# Side-chain swaps in an antibody against Ribonuclease P protein component 2

The target was Ribonuclease P protein component 2 from unclassified Candidatus Bathyarchaeota.

Target sequence: MPVRGIRRRYLLFNVSTESTPPEKAIWETLRDSILTLYGSKGLSLIDPNLIEYNVETRNGIVRCTHDTERFLRASLASIVNISCTPAAVRIQRTSGTIKALRKKAGIEKPKKEARS

Starting antibody Fv, numbered sequentially along each chain: VH: EVKLHQSGAELVNPGASVKISCKAPGYSISEGPIEWVKQRPGHGLEWIGEIIIAMGILNYNEKFKDKATFTADTSSNTAYMQLSSLTSDDSAVYYCAKGSVQYWGQGTTVTVSS VL: DIELTQSPSSMYASLGERVTITCKASQDVKGILNWFQQKPGKSPKTLIYHNDKLMDGVPSRFSGSGSGQDYSLIISSLEFEDMGIYYCLQGNPSPYTFGGGTKLELK

The two are predicted to dock like this:
């Protein structure tokens, strides 16, 4: 593979909670979990990016560097609340591309919220 | 409720080294960064750096990269900071902290004799 | 490095008074800002982490708020045990940096 591109992993996740947290709350909770577990340096190396999040289904896609997937998994698993409301995050699928992830999960491409 | 326990006070000669230990009873030092902080009057608080055992990372503040060395022993659940080539400027209270400075140890006073 | 400027550097306040301490960062710290208290001769105790999250066991009279470069610690009704020095700390990016402290004294 060419060395110009950073290889990525994409994780499809679902948030189990009684509330409807906005995307910002999801992102901040994940970022804060990574900071607590791995510090500022860990955050830089994981390089997380919340690609999309559907407030109604609570499904989302988050990207990391390909060698750091296990750390992102641990960060998601450690979440026990979002905005002071109990929550849990389940990882449903992983893939090297968004296209492959959507195909494996049977998810259609969103109409306007794609960021990568 | 998370309690970090540090080794006791040190009185040392200039040019010597000292090694400060930090334990987190009931909590793994591999789960979350261990940070080190220096406090002395007139200079406030300074972050020395961190060790992130789970990722194999040593992240030093550039100001301290030639002064401090972080190590850890996971079998004894203990993190260490060694300070080398001690001078009077190194006299301070040193804290370990955990979880991106959410929990603090009790501090270790290092006094470098004149 | 990110500079954190606390205001005021010291203050007197009465029991029951609402106290506000501010911390201004030299650039956006995106809410990655902690508040801790240190009493004379004691180790620091974190009160608030990541802007507005209260540490377990910290009384609910303490709260944090802010965004961007501007953050505040609020004590809704000052109690005798709240005397001490309060610091802010930013934790992203590294190096982590501290405010200069605010000494809170009771009248």
């Amino acid at each position: 593979m060419p060395v110009r591109g950073i290889r990525r992993r994409y994780l499809l996740f679902n948030v189990s909670t009684e509330s409807t947290p906005p995307e910002k709350a999801i992102w901040e909770t994940l970022r804060d979990s990574i900071l607590t577990l791995y510090g500022s340096k860990g955050l830089s190396l994981i390089d997380p990016n919340l690609i999309e999040y559907n407030v109604e289904t609570r499904n989302g896609i988050v990207r990391c560097t390909h060698d750091t997937e296990r750390f992102l998994r641990a960060s998601l698993a450690s979440i026990v609340n979002i905005s002071c409301t109990p929550a849990a995050v389940r990882i449903q699928r992983t893939s090297g591309t968004i296209k492959a992830l959507r195909k494996k999960a049977g998810i259609e491409k969103p109409k306007k919220e794609a960021r990568s | 409720e998370v309690k970090l326990h540090q080794s006791g006070a040190e009185l040392v000669n200039p040019g010597a080294s000292v090694k400060i230990s930090c334990k987190a009873p009931g909590y793994s030092i591999s789960e979350g960064p261990i940070e080190w902080v220096k406090q002395r009057p007139g200079h406030g608080l300074e972050w020395i750096g961190e060790i992130i055992i789970a990722m194999g990372i040593l992240n030093y503040n550039e100001k301290f990269k030639d002064k401090a060395t972080f190590t850890a022993d996971t079998s004894s659940n203990t993190a260490y900071m060694q300070l080398s080539s001690l001078t009077s400027d190194d006299s301070a209270v040193y804290y370990c902290a955990k979880g991106s400075v959410q929990y603090w140890g009790q501090g270790t006073t290092v006094t470098v004799s004149s | 490095d990110i500079e954190l400027t606390q205001s005021p550097s010291s203050m007197y306040a009465s029991l029951g008074e609402r106290v506000t301490i501010t911390c201004k960062a030299s650039q956006d710290v995106k809410g990655i800002l902690n508040w801790f208290q240190q009493k004379p001769g004691k180790s620091p105790k974190t009160l608030i982490y990541h802007n507005d999250k209260l540490m377990d066991g910290v009384p609910s009279r303490f709260s944090g708020s802010g965004s961007g470069q501007d953050y505040s610690l609020i004590i809704s009704s000052l109690e005798f045990e709240d005397m001490g020095i309060y610091y802010c700390l930013q934790g992203n990016p590294s190096p982590y940096t501290f405010g200069g402290g605010t000494k809170l004294e009771l009248k």

Every structure and outcome described here was computed, not measured.

## Step 1: light G91L

Light G91, in CDR-L3, only grazed target S40. Swapping it for leucine was favored by the calculation, and this variant became the current lead. The leucine also just brushed S40, and heavy S100 lost its hydrogen bond to the target L35 backbone, so the contacts did not explain the gain. Replacing a flexible glycine may have steadied the loop.

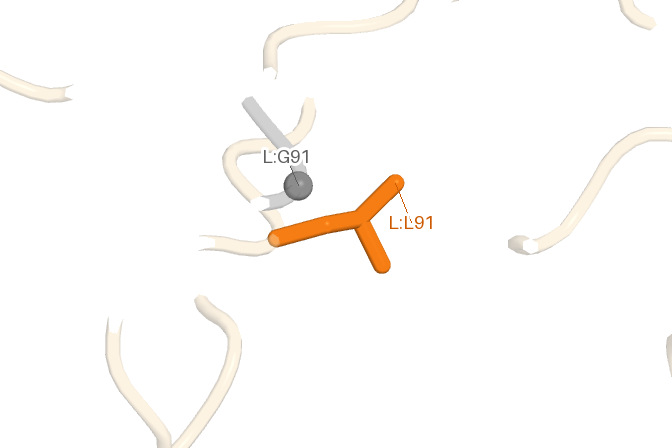
Light G91L, with the old side chain gray and the new one orange; target residues, blue in close-ups, are too distant to appear here. In every panel, a dashed line is a polar contact in that particular model; the text follows the consensus of the predictions, so the two can differ.

## Step 2: heavy I52R and light L91W

Heavy I52, which rested against target Y38 from CDR-H2, became arginine, while light L91, near target S40, became tryptophan. The pair was computed to be strongly unfavorable and was dropped. The antibody could no longer be placed reliably on the target. A buried charge or an oversized ring could have been responsible, but the two were not tested separately.

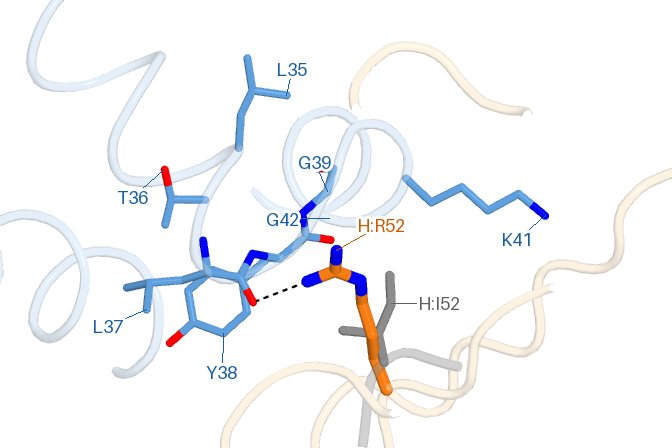
Heavy I52R among target residues including L37, Y38, K41 and G42.

## Step 3: light K53E

Glutamate replaced light K53, a CDR-L2 lysine that formed a salt bridge with target D32. The calculation disfavored the swap, so lysine stayed. Although light L91 gained a backbone hydrogen bond to target S40, the glutamate set a negative charge beside D32, probably turning attraction into repulsion.

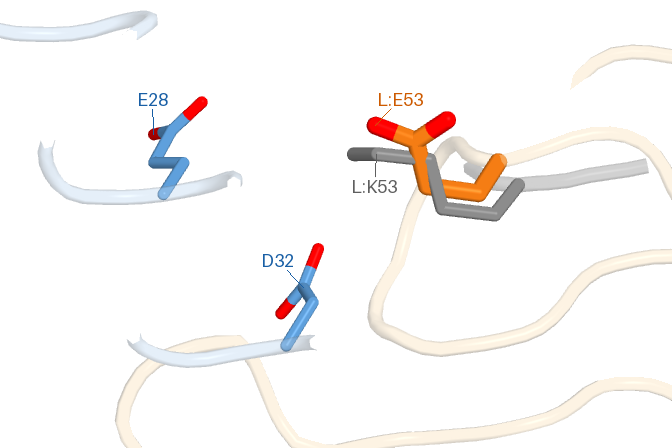
Light K53E with target E28 and D32.

## Step 4: heavy G99Y and light L91G

Heavy G99 in CDR-H3, which skimmed target T36, became tyrosine, and light L91, at the edge of target S40, returned to glycine. The result was computed to be about neutral, leaving the current lead in place.

The tyrosine lay against T36, heavy S100 regained its hydrogen bond, and light N92 and S94 made new contacts. Meanwhile, heavy A54 left target Y38, and light H50 lost its bond to target D32 and its packing on L35. Gains and losses may have cancelled.

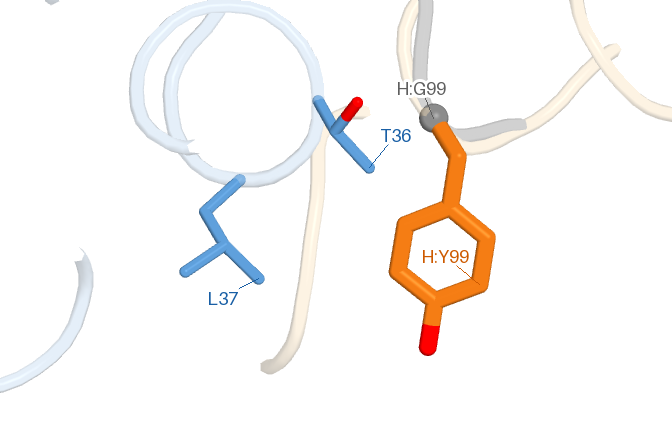
Heavy G99Y with target T36 and L37.

## Step 5: heavy I52L

Heavy I52, the neighbor of target Y38, was changed to its isomer leucine. This was computed to be unfavorable, and isoleucine was retained. Leucine still met Y38, so the contacts offered no clear explanation. Isoleucine branches closer to the backbone, and that shape may have fitted better beside the ring.

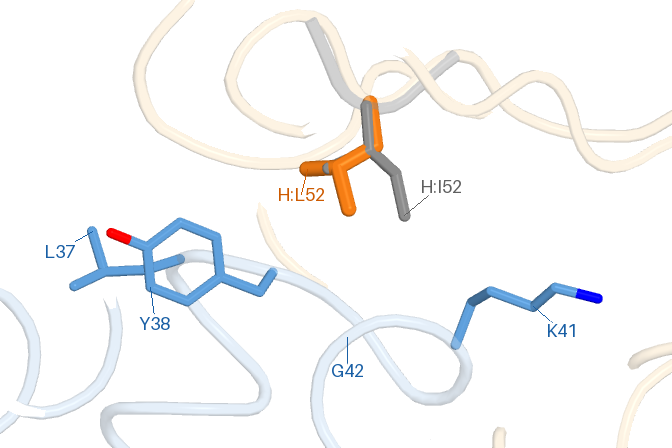
Heavy I52L with target L37, Y38, K41 and G42.

## Step 6: heavy I57S and light K53R

Serine replaced heavy I57, which lay against target K41 and L45 from CDR-H2, and arginine replaced light K53, the partner of target D32. The calculation showed no real preference, and neither swap was kept. Serine made only faint contact with K41, while arginine preserved the salt bridge and also packed against D32. That packing may have offset the loss, or both effects may have been small.

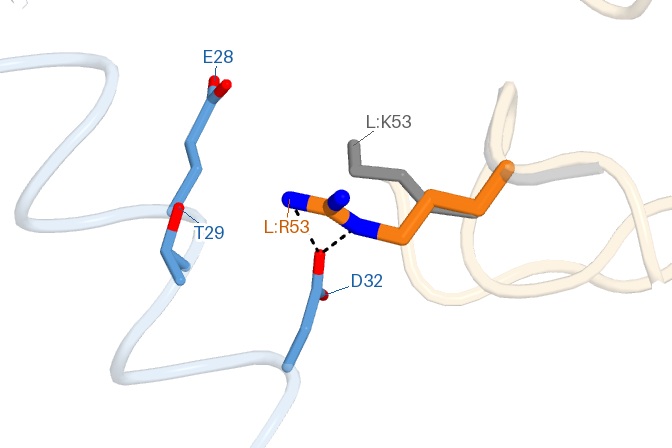
Light K53R with target E28, T29 and D32.

## Step 7: light V29I and light N92H

Light V29 in CDR-L1, which had no consistent target contact, became isoleucine. Light N92 in CDR-L3, hydrogen-bonded to target S40, became histidine. Together they were computed to be favorable, and both joined light G91L in the current lead.

Histidine kept the hydrogen bond and laid its ring against target S40 and L43. Light S94 gained a backbone hydrogen bond to S40, though light H50 lost its bond to target D32 and its contact with L35. Light I29 stayed off the interface, making histidine the more visible explanation, but neither swap was tried alone.

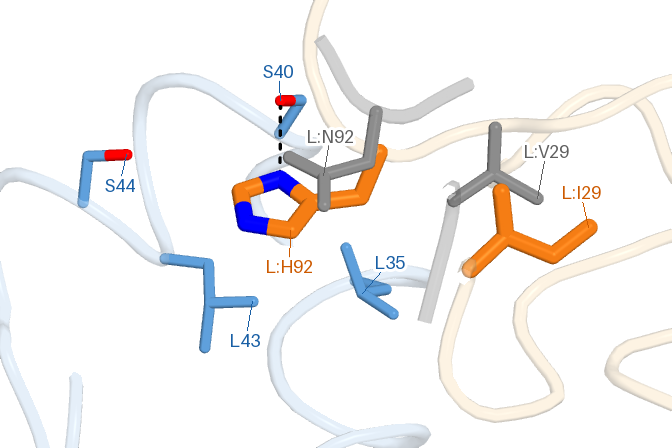
Light N92H and V29I with target L35, S40, L43 and S44.

## Step 8: light L91G and light H92N

Light L91, now brushing target L35 and S40, and light H92, against S40 and L43, both reverted to their starting residues. The double reversal was disfavored by the calculation and discarded. Asparagine still bonded to S40 but lacked the ring's packing, and the return of the heavy S100 hydrogen bond was apparently not enough. Light V29I alone thus could not match the current lead.

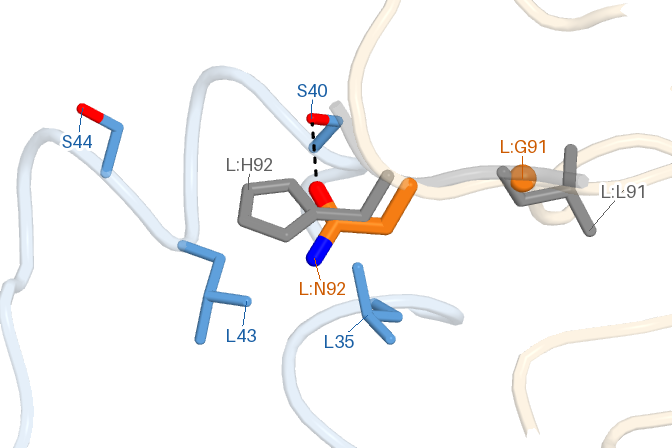
Light H92N and L91G with target L35, S40, L43 and S44.

## Step 9: light L91V

Light L91, in glancing contact with target L35 and S40, was shortened to valine. The calculation neither favored nor disfavored it, so leucine remained. Valine grazed the same residues, while heavy P33, heavy E50 and light H50 picked up contacts elsewhere. The exact shape of this aliphatic side chain seemed to matter little.

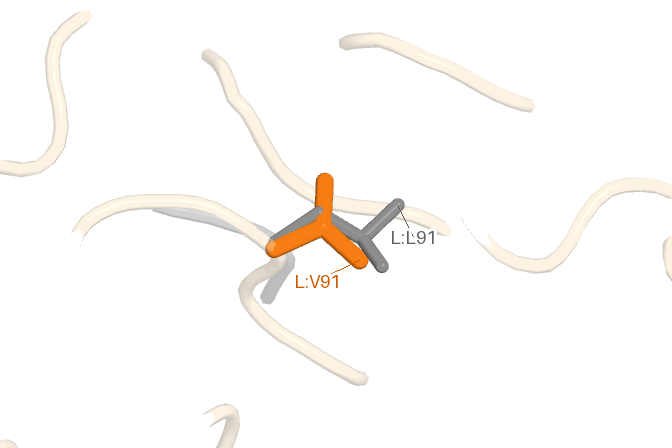
Light L91V, with no target residue near enough to be drawn.

## Step 10: heavy S100H and light H92V

Heavy S100 in CDR-H3, by now only skimming target L35 and T36, became histidine. Light H92, on target S40 and L43, became valine. The pair was computed to be about level with the current lead and was not adopted.

Valine scarcely reached S40, and light S94 lost its bond there. The new heavy histidine, however, hydrogen-bonded to S40 and rested on target L35 and G39. One chain may have supplied what the other gave up.

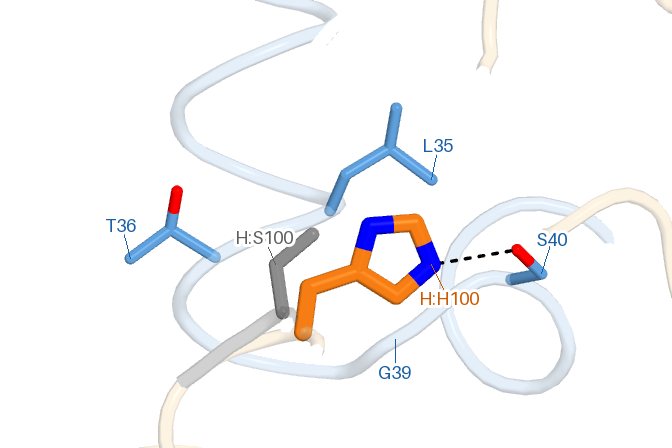
Heavy S100H with target L35, T36, G39 and S40.

## Step 11: light H92W

Tryptophan took the place of light H92, which bonded to target S40 and leaned on L43. The calculation disfavored this, and histidine stayed. Tryptophan packed against both residues, but its hydrogen bond to S40 now involved the backbone. Despite some gains elsewhere, light S94 lost its S40 bond, light I32 left target R31, and heavy P33 left target L37. The larger ring may have shifted how the antibody sat.

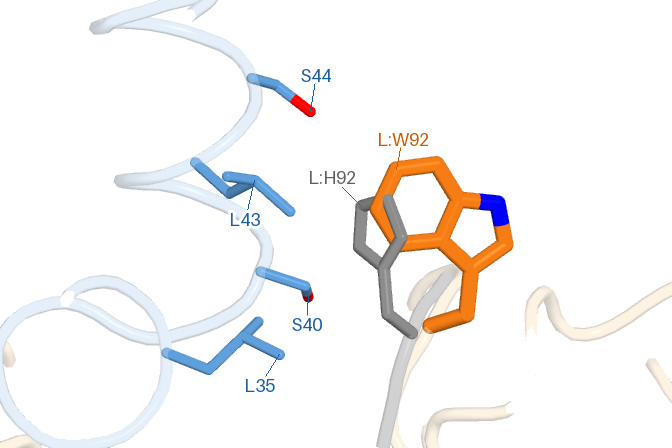
Light H92W with target L35, S40, L43 and S44.

## Step 12: light I32L

Light I32 in CDR-L1, which spanned target R31 and L35, was swapped for leucine. The computed outcome was essentially unchanged, and the swap was set aside. Leucine held L35 but not R31. Heavy-chain contacts also shuffled, with Q102 losing its hydrogen bond to target T36 and G32 gaining one to the target L37 backbone. These exchanges may have balanced out.

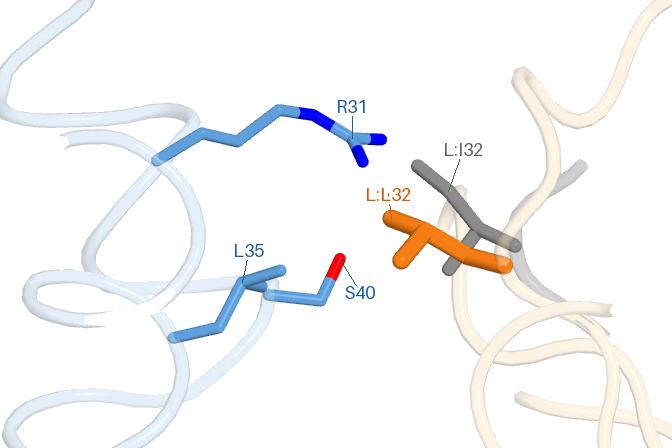
Light I32L with target R31, L35 and S40, the old binder overlaid on the new pose.

## Step 13: heavy M55G

Heavy M55 in CDR-H2, nestled among target Y38, G42, L45 and F71, became glycine. Removing the side chain was computed to be unfavorable, so methionine was kept. Only a faint contact with F71 survived. The long, flexible methionine had probably covered a nonpolar patch that glycine left bare.

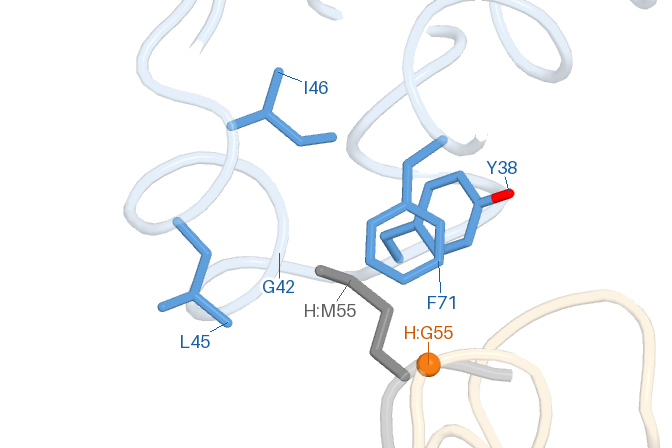
Heavy M55G with target Y38, G42, L45, I46 and F71.

## Step 14: heavy G32D and light H50A

Heavy G32 in CDR-H1, which brushed target T36 and L37, became aspartate. Light H50 in CDR-L2, which rested on target D32, became alanine. The calculation was roughly indifferent, and the current lead stood. The new aspartate packed against L37, alanine still reached target D32, and heavy S100 recovered its bond to the target L35 backbone. The light H50 ring appeared dispensable, at least in this pairing.

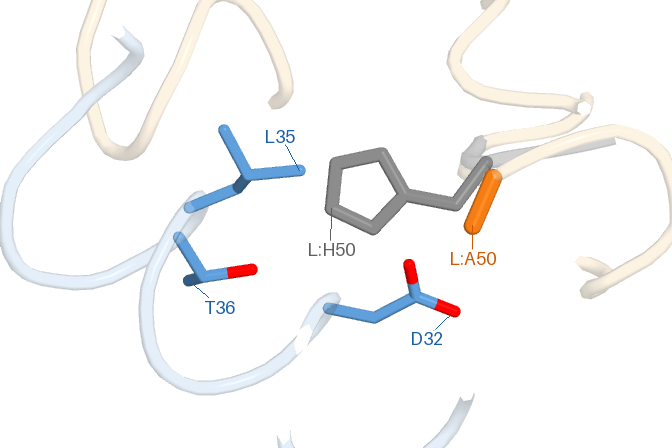
Light H50A with target D32, L35 and T36.

## Step 15: heavy I57V and light L91I

Heavy I57, on target K41 and L45, was trimmed to valine, and light L91, grazing target L35 and S40, became isoleucine. The swaps were computed to be about neutral and were not carried forward. Both new residues kept the old contacts, as might be expected of such similar side chains. Heavy E50 gained hydrogen bonds to the target backbone at S40 and K41, while light Y96 lost its own to S40.

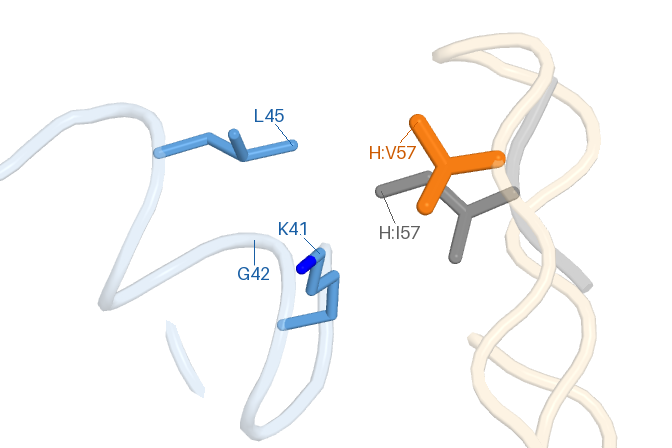
Heavy I57V with target K41, G42 and L45.

## The final design and what the predictions favor

The best design overall came from step 7. It carried light V29I, G91L and N92H, was favored over the start by the calculation, and had a confidently predicted interface.

Final sequence: VH: EVKLHQSGAELVNPGASVKISCKAPGYSISEGPIEWVKQRPGHGLEWIGEIIIAMGILNYNEKFKDKATFTADTSSNTAYMQLSSLTSDDSAVYYCAKGSVQYWGQGTTVTVSS VL: DIELTQSPSSMYASLGERVTITCKASQDIKGILNWFQQKPGKSPKTLIYHNDKLMDGVPSRFSGSGSGQDYSLIISSLEFEDMGIYYCLQLHPSPYTFGGGTKLELK

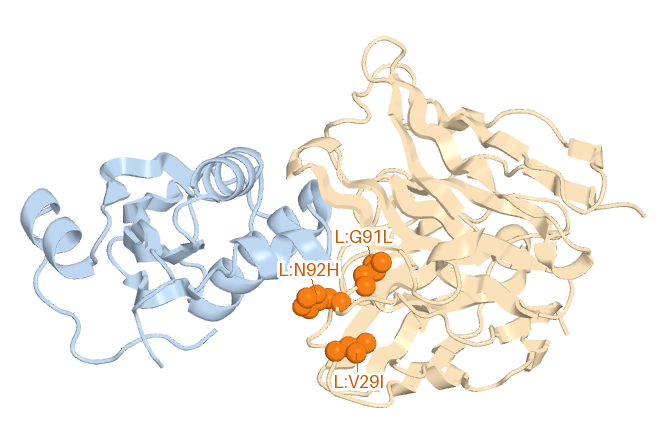
The whole final complex, with the target pale blue, the binder pale orange and the side chains that differ from the start as orange spheres.

On this mostly helical site, the predictions favor nonpolar cover from the heavy chain over target L37, Y38, L45 and F71. That means a long hydrophobic side chain such as methionine at heavy 55 and isoleucine at heavy 52, supported by heavy P33, A54 and I57. Heavy 57 seemed more forgiving, though it was varied only alongside other swaps.

In the light chain, they favor a positive charge at 53 facing target D32, and a medium-sized aliphatic residue at 91. At light 92 they favor histidine, which can hydrogen-bond to target S40 while packing against L43. Light S94 and Y96 also bonded to S40 in the final model, light I32 covered target R31 and L35, and heavy Q102 bonded to target T36.

The predictions argue against a negative charge at light 53, glycine at heavy 55, leucine at heavy 52, tryptophan at light 92 and, most strongly, arginine at heavy 52 combined with tryptophan at light 91. New contacts alone were a poor guide, since several variants gained them with no improvement in predicted binding.